The target was a cupin domain protein from Eubacteriales. Its binding site consisted mostly of loops, with a small contribution from strands, and offered both nonpolar side chains and exposed backbone.

Target sequence: MYKYAGKILDLPLDTENNFIENSEKRIVFGPNGRFWDNNVMRSFTLHPMVKSVVHSHKWSHLMICLYGQGQFVVGDDVVDVEQGVWAYIPPDVPHYFVNHSEDKDFTFLCIVPPEGEVNPLQPL

The starting design was a 65-residue minibinder: SVFEQSQRVYRDALAQGKTLEEAYNDVREFLETVNMNALSDEEMRAITRFKVEAMAAIKAARAAQ

Predicted structure:
Amino acid sequence: MYKYAGKILDLPLDTENNFIENSEKRIVFGPNGRFWDNNVMRSFTLHPMVKSVVHSHKWSHLMICLYGQGQFVVGDDVVDVEQGVWAYIPPDVPHYFVNHSEDKDFTFLCIVPPEGEVNPLQPL
Amino acid sequence: SVFEQSQRVYRDALAQGKTLEEAYNDVREFLETVNMNALSDEEMRAITRFKVEAMAAIKAARAAQ
Repeated sequence: MYKYAGKILDLPLDTENNFIENSEKRIVFGPNGRFWDNNVMRSFTLHPMVKSVVHSHKWSHLMICLYGQGQFVVGDDVVDVEQGVWAYIPPDVPHYFVNHSEDKDFTFLCIVPPEGEVNPLQPL
Repeated sequence: SVFEQSQRVYRDALAQGKTLEEAYNDVREFLETVNMNALSDEEMRAITRFKVEAMAAIKAARAAQ
């Protein structure tokens, strides 16, 4: 069995740096033995009706939806998201993520630089 | 509402003579006490719009220095 492949859902939950209530976060690729020293790919599953924290910061996000439907709200713009939709969130733009489904999960990948693994509720 | 409370925090800070940045940080600290899942879509967008506008005002104030 090839040891450098697997299902995202079999990866450990990251409960220490998950700041979205009623969600699951997993590190897919990144530093510390996850095959990517210069970036972190996180998988987020937002359970039904979940909204993330509204935040902004000095790094960007690369976003790709894997399953379900939801929205990425970026500044004054709303992006309707479904499987295969990508989005780029620039630095210093307030944003949040929403699962409006009453009964289905919304799963997306989020790629940030390593400094993006900090608490998003930082002072200016 | 939570948004109305956040705006009261902001206005009260400014009335006390705090800077725009200090008032914005008071709002951020208030919002840290809030469960985002309890907010309506309208409240979330209002908070986001407030942050866009407040950050722009801080930037403008810094440029005027």

All structures and effects on binding were computed by a predictive model rather than measured.

In the starting design, the binder's helix 2 lay against the target's tail, Leu121 to Leu124. The following binder loop made hydrogen bonds with target Glu21 and Lys51, and helix 3 covered a patch formed by target Val54, Gly75, Pro94 and Tyr96. Each candidate was made from the best design so far and compared with it.

The first candidate carried Arg45Ile in helix 3, where the arginine only grazed target Tyr96. The predicted effect was to weaken binding, so the starting design stayed. The new complex could not be modelled with confidence, and the arginine's marginal contact did not explain the loss.

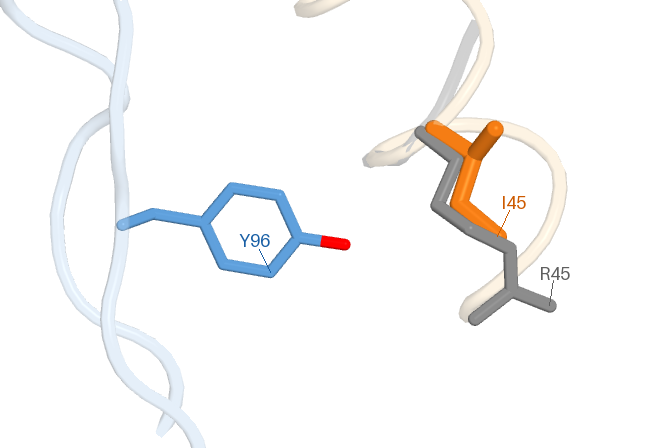
Arg45Ile beside target Tyr96, with the old side chain in gray, the new one in orange and the target in blue. Here and below, any dashes link polar atoms that lie close in one sampled model; the text follows the consensus of the predictions, so the two can differ.

The next candidate combined Leu39Tyr in the loop with Met55Ala in helix 3. Leu39 had hydrogen-bonded through its backbone to target Lys51, while Met55 had rested on target Ser56, Asp92 and Pro94. Predicted affinity fell sharply, and neither change was kept. No reliable binding arrangement emerged; the bulky tyrosine, the loss of methionine packing, or both could have been responsible.

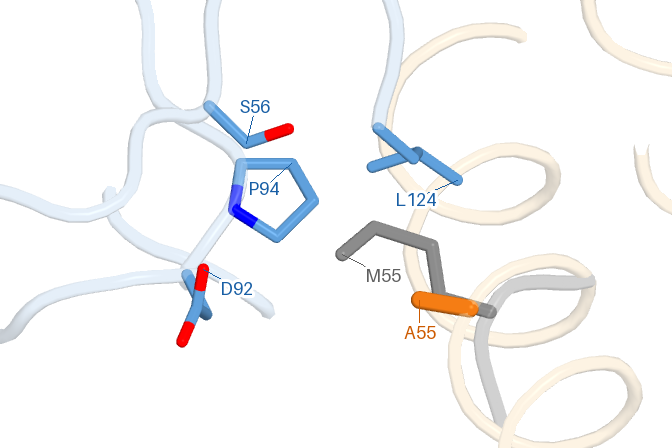
Met55Ala with target Ser56, Asp92, Pro94 and Leu124.

Lys51Met changed the binder's own Lys51, in helix 3, which lay against target Val54 and Pro94 and hydrogen-bonded to the Val54 backbone. The result was a large gain in modelled binding, making this the best design so far. Methionine kept the packing without the hydrogen bond, probably suiting this nonpolar patch because it avoided the cost of partly burying a charge. Other contacts shifted too: binder Tyr24 gained a hydrogen bond to target Ser56, while binder Met55 left target Ser56 and Pro94.

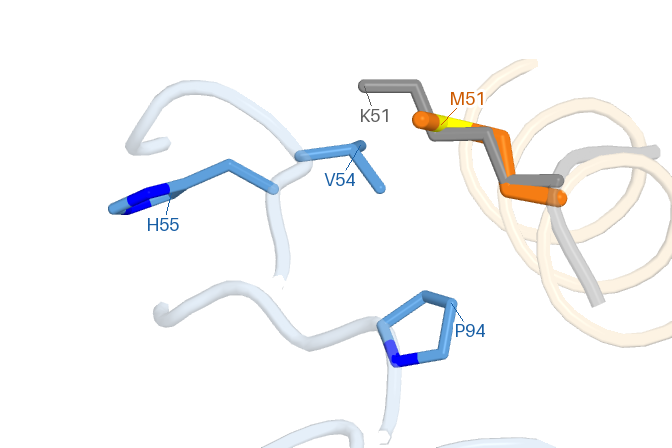
Lys51Met with target Val54, His55 and Pro94.

Leu39Ile altered the loop residue whose backbone bonded to target Lys51. It left predicted binding about as it was and was not adopted. Isoleucine made the same bond, as is reasonable for an interaction that does not use the side chain.

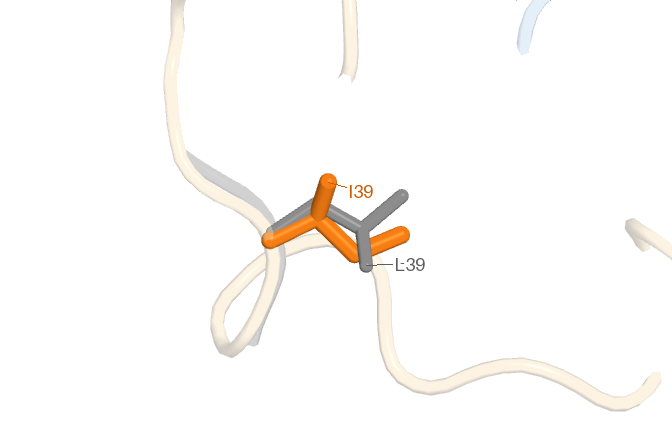
Leu39Ile, with no target residue near enough to be drawn.

In helix 2, Arg28Gln replaced an arginine that touched target Pro123 and hydrogen-bonded to the backbone of target Leu121. Computed affinity rose greatly, and the change was carried forward. Glutamine took different partners, lying against target His55 and bonding to the backbone of target Ser56. A shorter, neutral amide, able to both donate and accept hydrogen bonds, may have fitted this loop better than arginine fitted the tail.

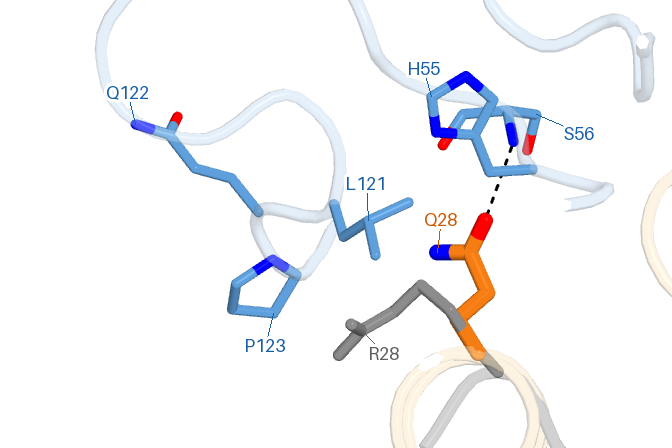
Arg28Gln with target His55, Ser56 and Leu121 to Pro123.

Met44Pro removed a helix 3 side chain that contacted target Lys51, Val54 and Tyr96. The prediction was parity with the best design so far, which kept its methionine. Proline touched only Tyr96, and binder Thr48 lost target Val54, while binder Arg45 reached target Val73. That new contact may have offset the losses.

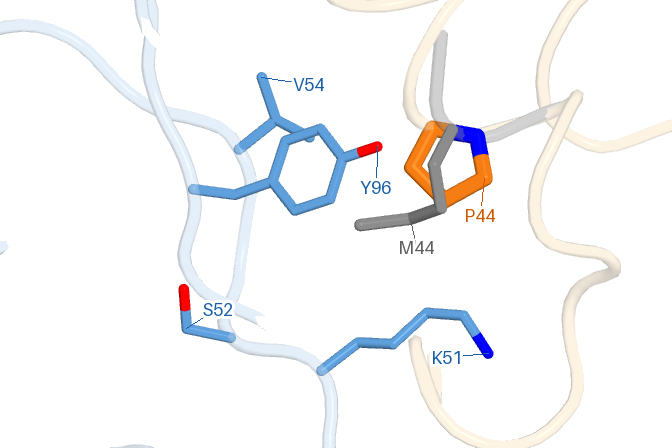
Met44Pro with target Lys51, Ser52, Val54 and Tyr96.

One helical turn along, Thr48Leu replaced a threonine seated on target Val54, Gly75 and Pro94. The change weakened predicted binding and was dropped. Leucine reached target Val73 and Tyr96 but no longer touched Gly75. The larger side chain may have disturbed the close approach of the helix.

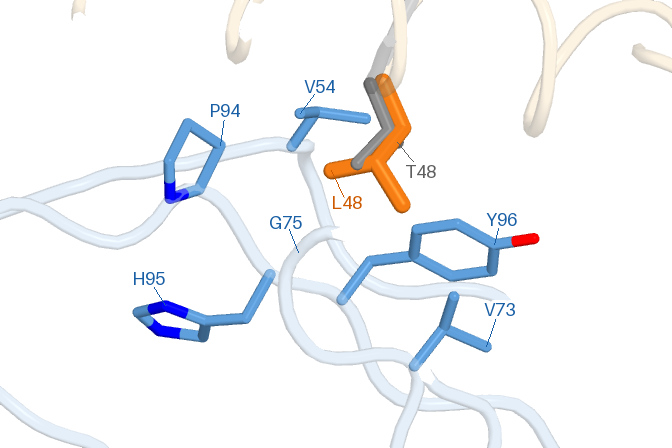
Thr48Leu with target Val54, Val73, Gly75, Pro94, His95 and Tyr96.

Thr48Ile exchanged the same threonine, on the same patch, for a residue that shares its branching near the backbone. Expected affinity fell, so threonine stayed. Isoleucine retained the original partners and added target Val73, His95 and Tyr96, showing that more contacts need not mean a better fit. Together with leucine, it suggested that threonine's small size or polarity mattered.

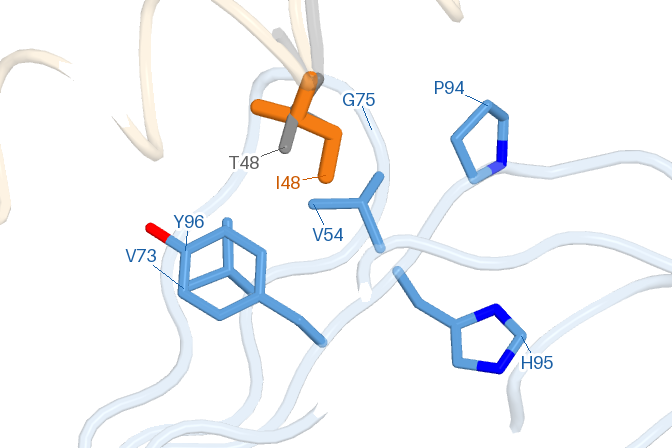
Thr48Ile with target Val54, Val73, Gly75, Pro94, His95 and Tyr96.

Another candidate paired Glu32Gln in helix 2 with Thr48Lys. Glu32 had leaned on target Leu121, and Thr48 on target Val54, Gly75 and Pro94. The outcome was a large loss in modelled binding, and the pair was discarded. Gln32 still touched Leu121, whereas Lys48 traded Pro94 for target Tyr96 and bonded to the Gly75 backbone. A long, charged residue in threonine's place was a plausible cause, though this candidate alone could not separate the changes.

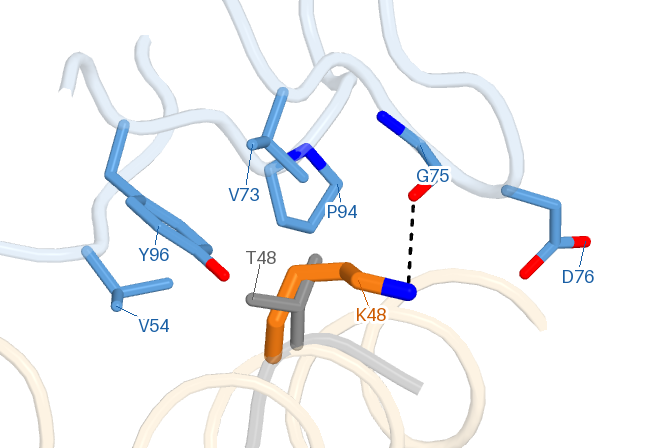
Thr48Lys with target Val54, Val73, Gly75, Asp76, Pro94 and Tyr96.

Met51Val shortened the binder side chain spanning target Val54 and Pro94. This was predicted to weaken binding severely, and methionine was retained. Valine touched only Pro94. Binder Met44 and Thr48 also lost some packing, and the hydrogen bond from binder Gln28 moved from the target's Ser56 backbone to that of Val54. Being nonpolar was apparently insufficient without the length to span the patch.

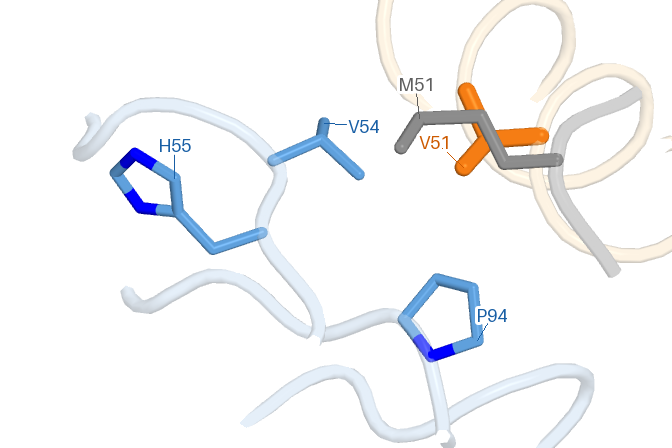
Met51Val with target Val54, His55 and Pro94.

Met36Ser and Asn37Ser came together in the binder's loop. Met36 had lain along target Lys51, Ser52 and Val53, and Asn37 had bonded to the backbone of that lysine. The pair gave a gain in predicted binding and became part of the best design so far. Ser36 touched only the lysine, while Ser37 preserved the hydrogen bond and added contact with target Val50. Smaller residues may have let the loops settle together, but neither change could be credited alone.

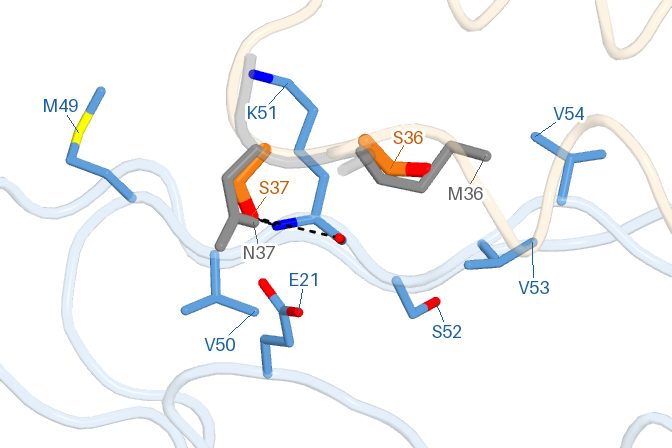
Met36Ser and Asn37Ser with target Glu21 and Met49 to Val54.

Met51Leu placed leucine where the binder's methionine covered target Val54 and Pro94. Predicted affinity stayed about level, and methionine remained. Leucine covered the same residues, which supported the idea that this position needed nonpolar reach. Elsewhere, binder Glu32 gained a hydrogen bond to target His55, and binder Ile47 lost touch with target Val54.

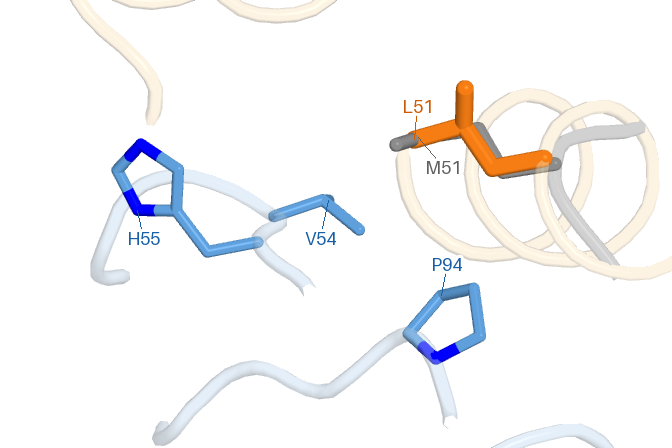
Met51Leu with target Val54, His55 and Pro94.

Leu39Asn put a polar side chain on the loop residue whose backbone bonded to target Lys51. Modelled binding was on a par with the best design so far, which was left unchanged. The bond survived, although binder Ser36 lost contact with that lysine and binder Met44 with target Val54. As with isoleucine, the backbone seemed to matter more than the side chain.

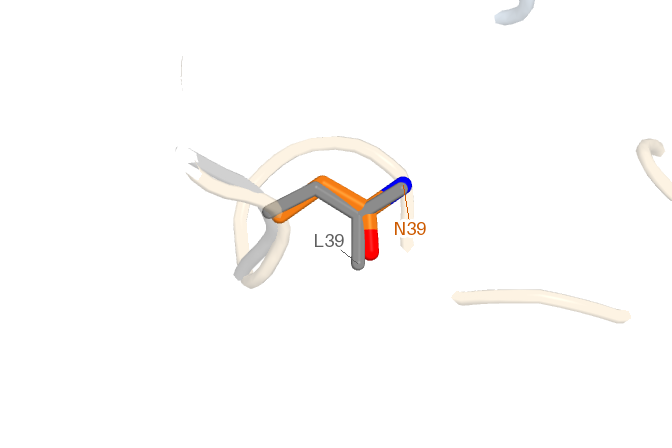
Leu39Asn, with no target residue within drawing distance.

Asn25Tyr introduced an aromatic ring in helix 2, where asparagine had touched target Pro123. It made little difference to predicted binding and was not kept. Tyrosine merely brushed target Ser56 and Lys58. Binder Glu21 gained a salt bridge to Lys58 while binder Ile47 left target Val54, so gains and losses may have cancelled.

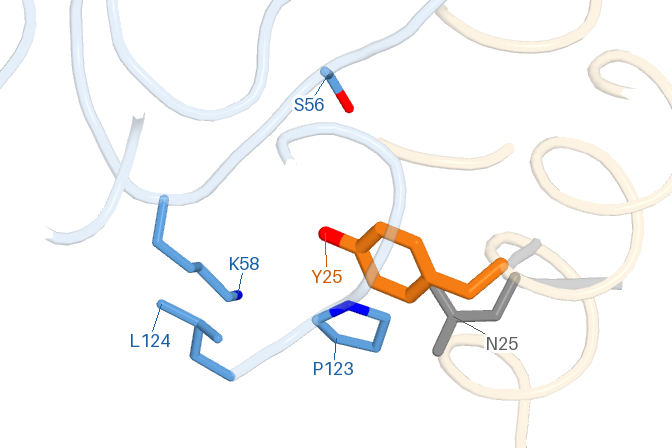
Asn25Tyr with target Ser56, Lys58, Pro123 and Leu124.

Glu32Gln then appeared alone, removing the charge from the residue against target Leu121. Computed affinity held roughly steady, and glutamate stayed. Glutamine kept the contact and added a bond to the Leu121 backbone, while binder Arg45 reached target Val78. This pointed to Thr48Lys as the damaging half of the earlier pair, although the binder's loop had changed in between.

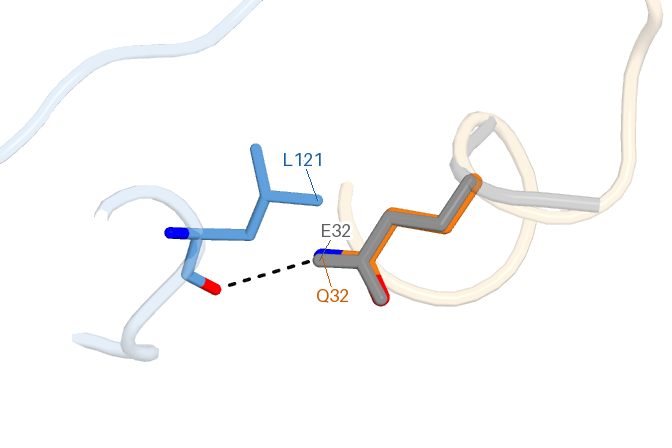
Glu32Gln beside target Leu121.

Glu32Asn was combined with Ser37Ile. Glu32 had contacted target Leu121, while Ser37 had touched target Val50 and bonded to the backbone of target Lys51. The result was a loss in predicted binding, and neither change was adopted. Asn32 kept its contact and bonded to the Leu121 backbone. Ile37 kept Val50 but lost the hydrogen bond, and binder Met51 slipped off target Val54. The missing bond, which asparagine and serine had each supplied at position 37, was a plausible cause, though neither change was tried alone.

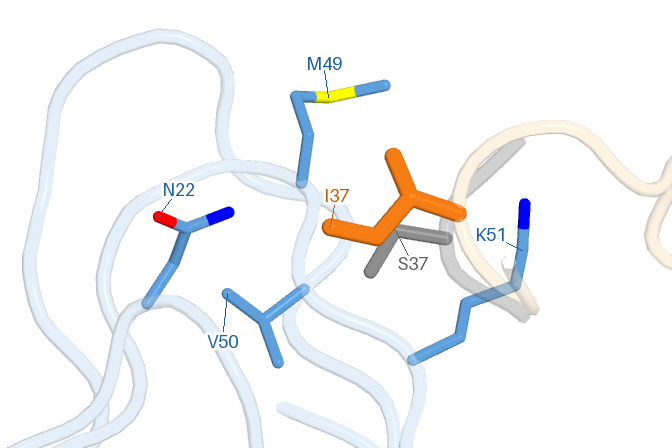
Ser37Ile with target Asn22, Met49, Val50 and Lys51.

Glu32Val set a nonpolar residue where glutamate met target Leu121. It left expected binding essentially unchanged and was not carried forward. Valine touched the same leucine, suggesting that this contact needed neither a charge nor a hydrogen bond.

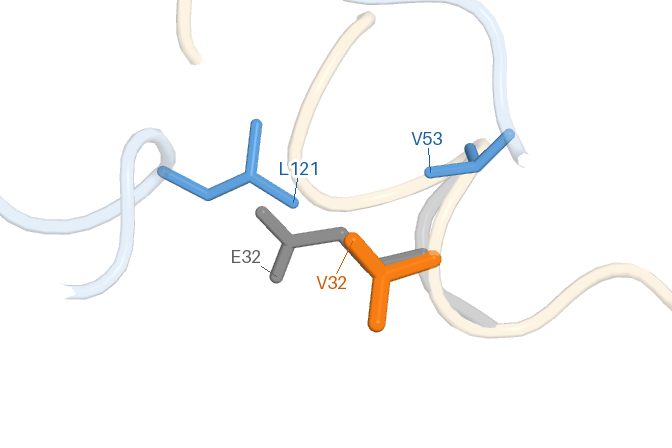
Glu32Val with target Val53 and Leu121.

Tyr24Met replaced the helix 2 tyrosine that hydrogen-bonded to target Ser56. Predicted affinity stayed about level, so tyrosine remained. Methionine rested on target Leu124 instead, and binder Gln28 and Ile47 lost packing. In possible compensation, binder Met55 regained target Ser56 and Pro94, and binder Arg62 formed a salt bridge with target Asp92.

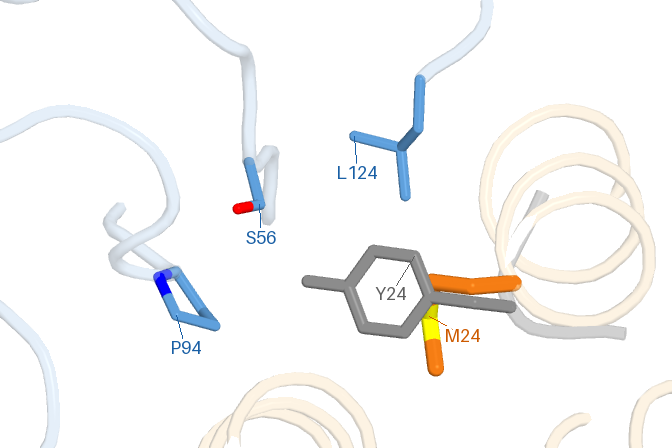
Tyr24Met with target Ser56, Pro94 and Leu124.

The best design overall carried Arg28Gln, Met36Ser, Asn37Ser and Lys51Met. It was predicted to bind far better than the starting design, and its interface was modelled with confidence.

Final sequence: SVFEQSQRVYRDALAQGKTLEEAYNDVQEFLETVNSSALSDEEMRAITRFMVEAMAAIKAARAAQ

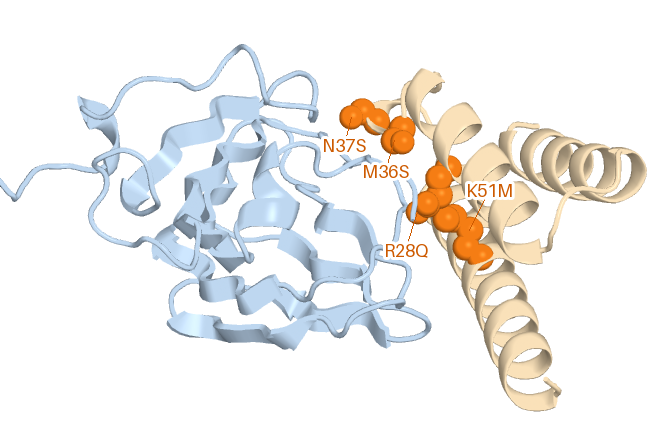
The whole final complex, with the target in pale blue, the binder in pale orange and the side chains that differ from the start as orange spheres.

Against this target, the predictions favored a binder helix fitted closely over target Val54 and Pro94, with methionine or leucine at binder position 51 and the small threonine at 48. They also favored glutamine at binder position 28, facing target His55 and Ser56, and serines together at 36 and 37, with 37 bonding to the backbone of target Lys51. That lysine was further held by the backbone of binder residue 39 and by a salt bridge from binder Asp41, which was never varied. Binder positions 24, 25, 32, 39 and 44 tolerated the single changes tried, without predicted benefit.

The predictions argued against lysine or the short valine at binder position 51, larger side chains at 48, and isoleucine in place of Arg45. They also disfavored Leu39Tyr with Met55Ala and Glu32Asn with Ser37Ile, each judged only as a pair. A side chain whose size and polarity matched its patch of the target appeared to matter more than one that simply added contacts.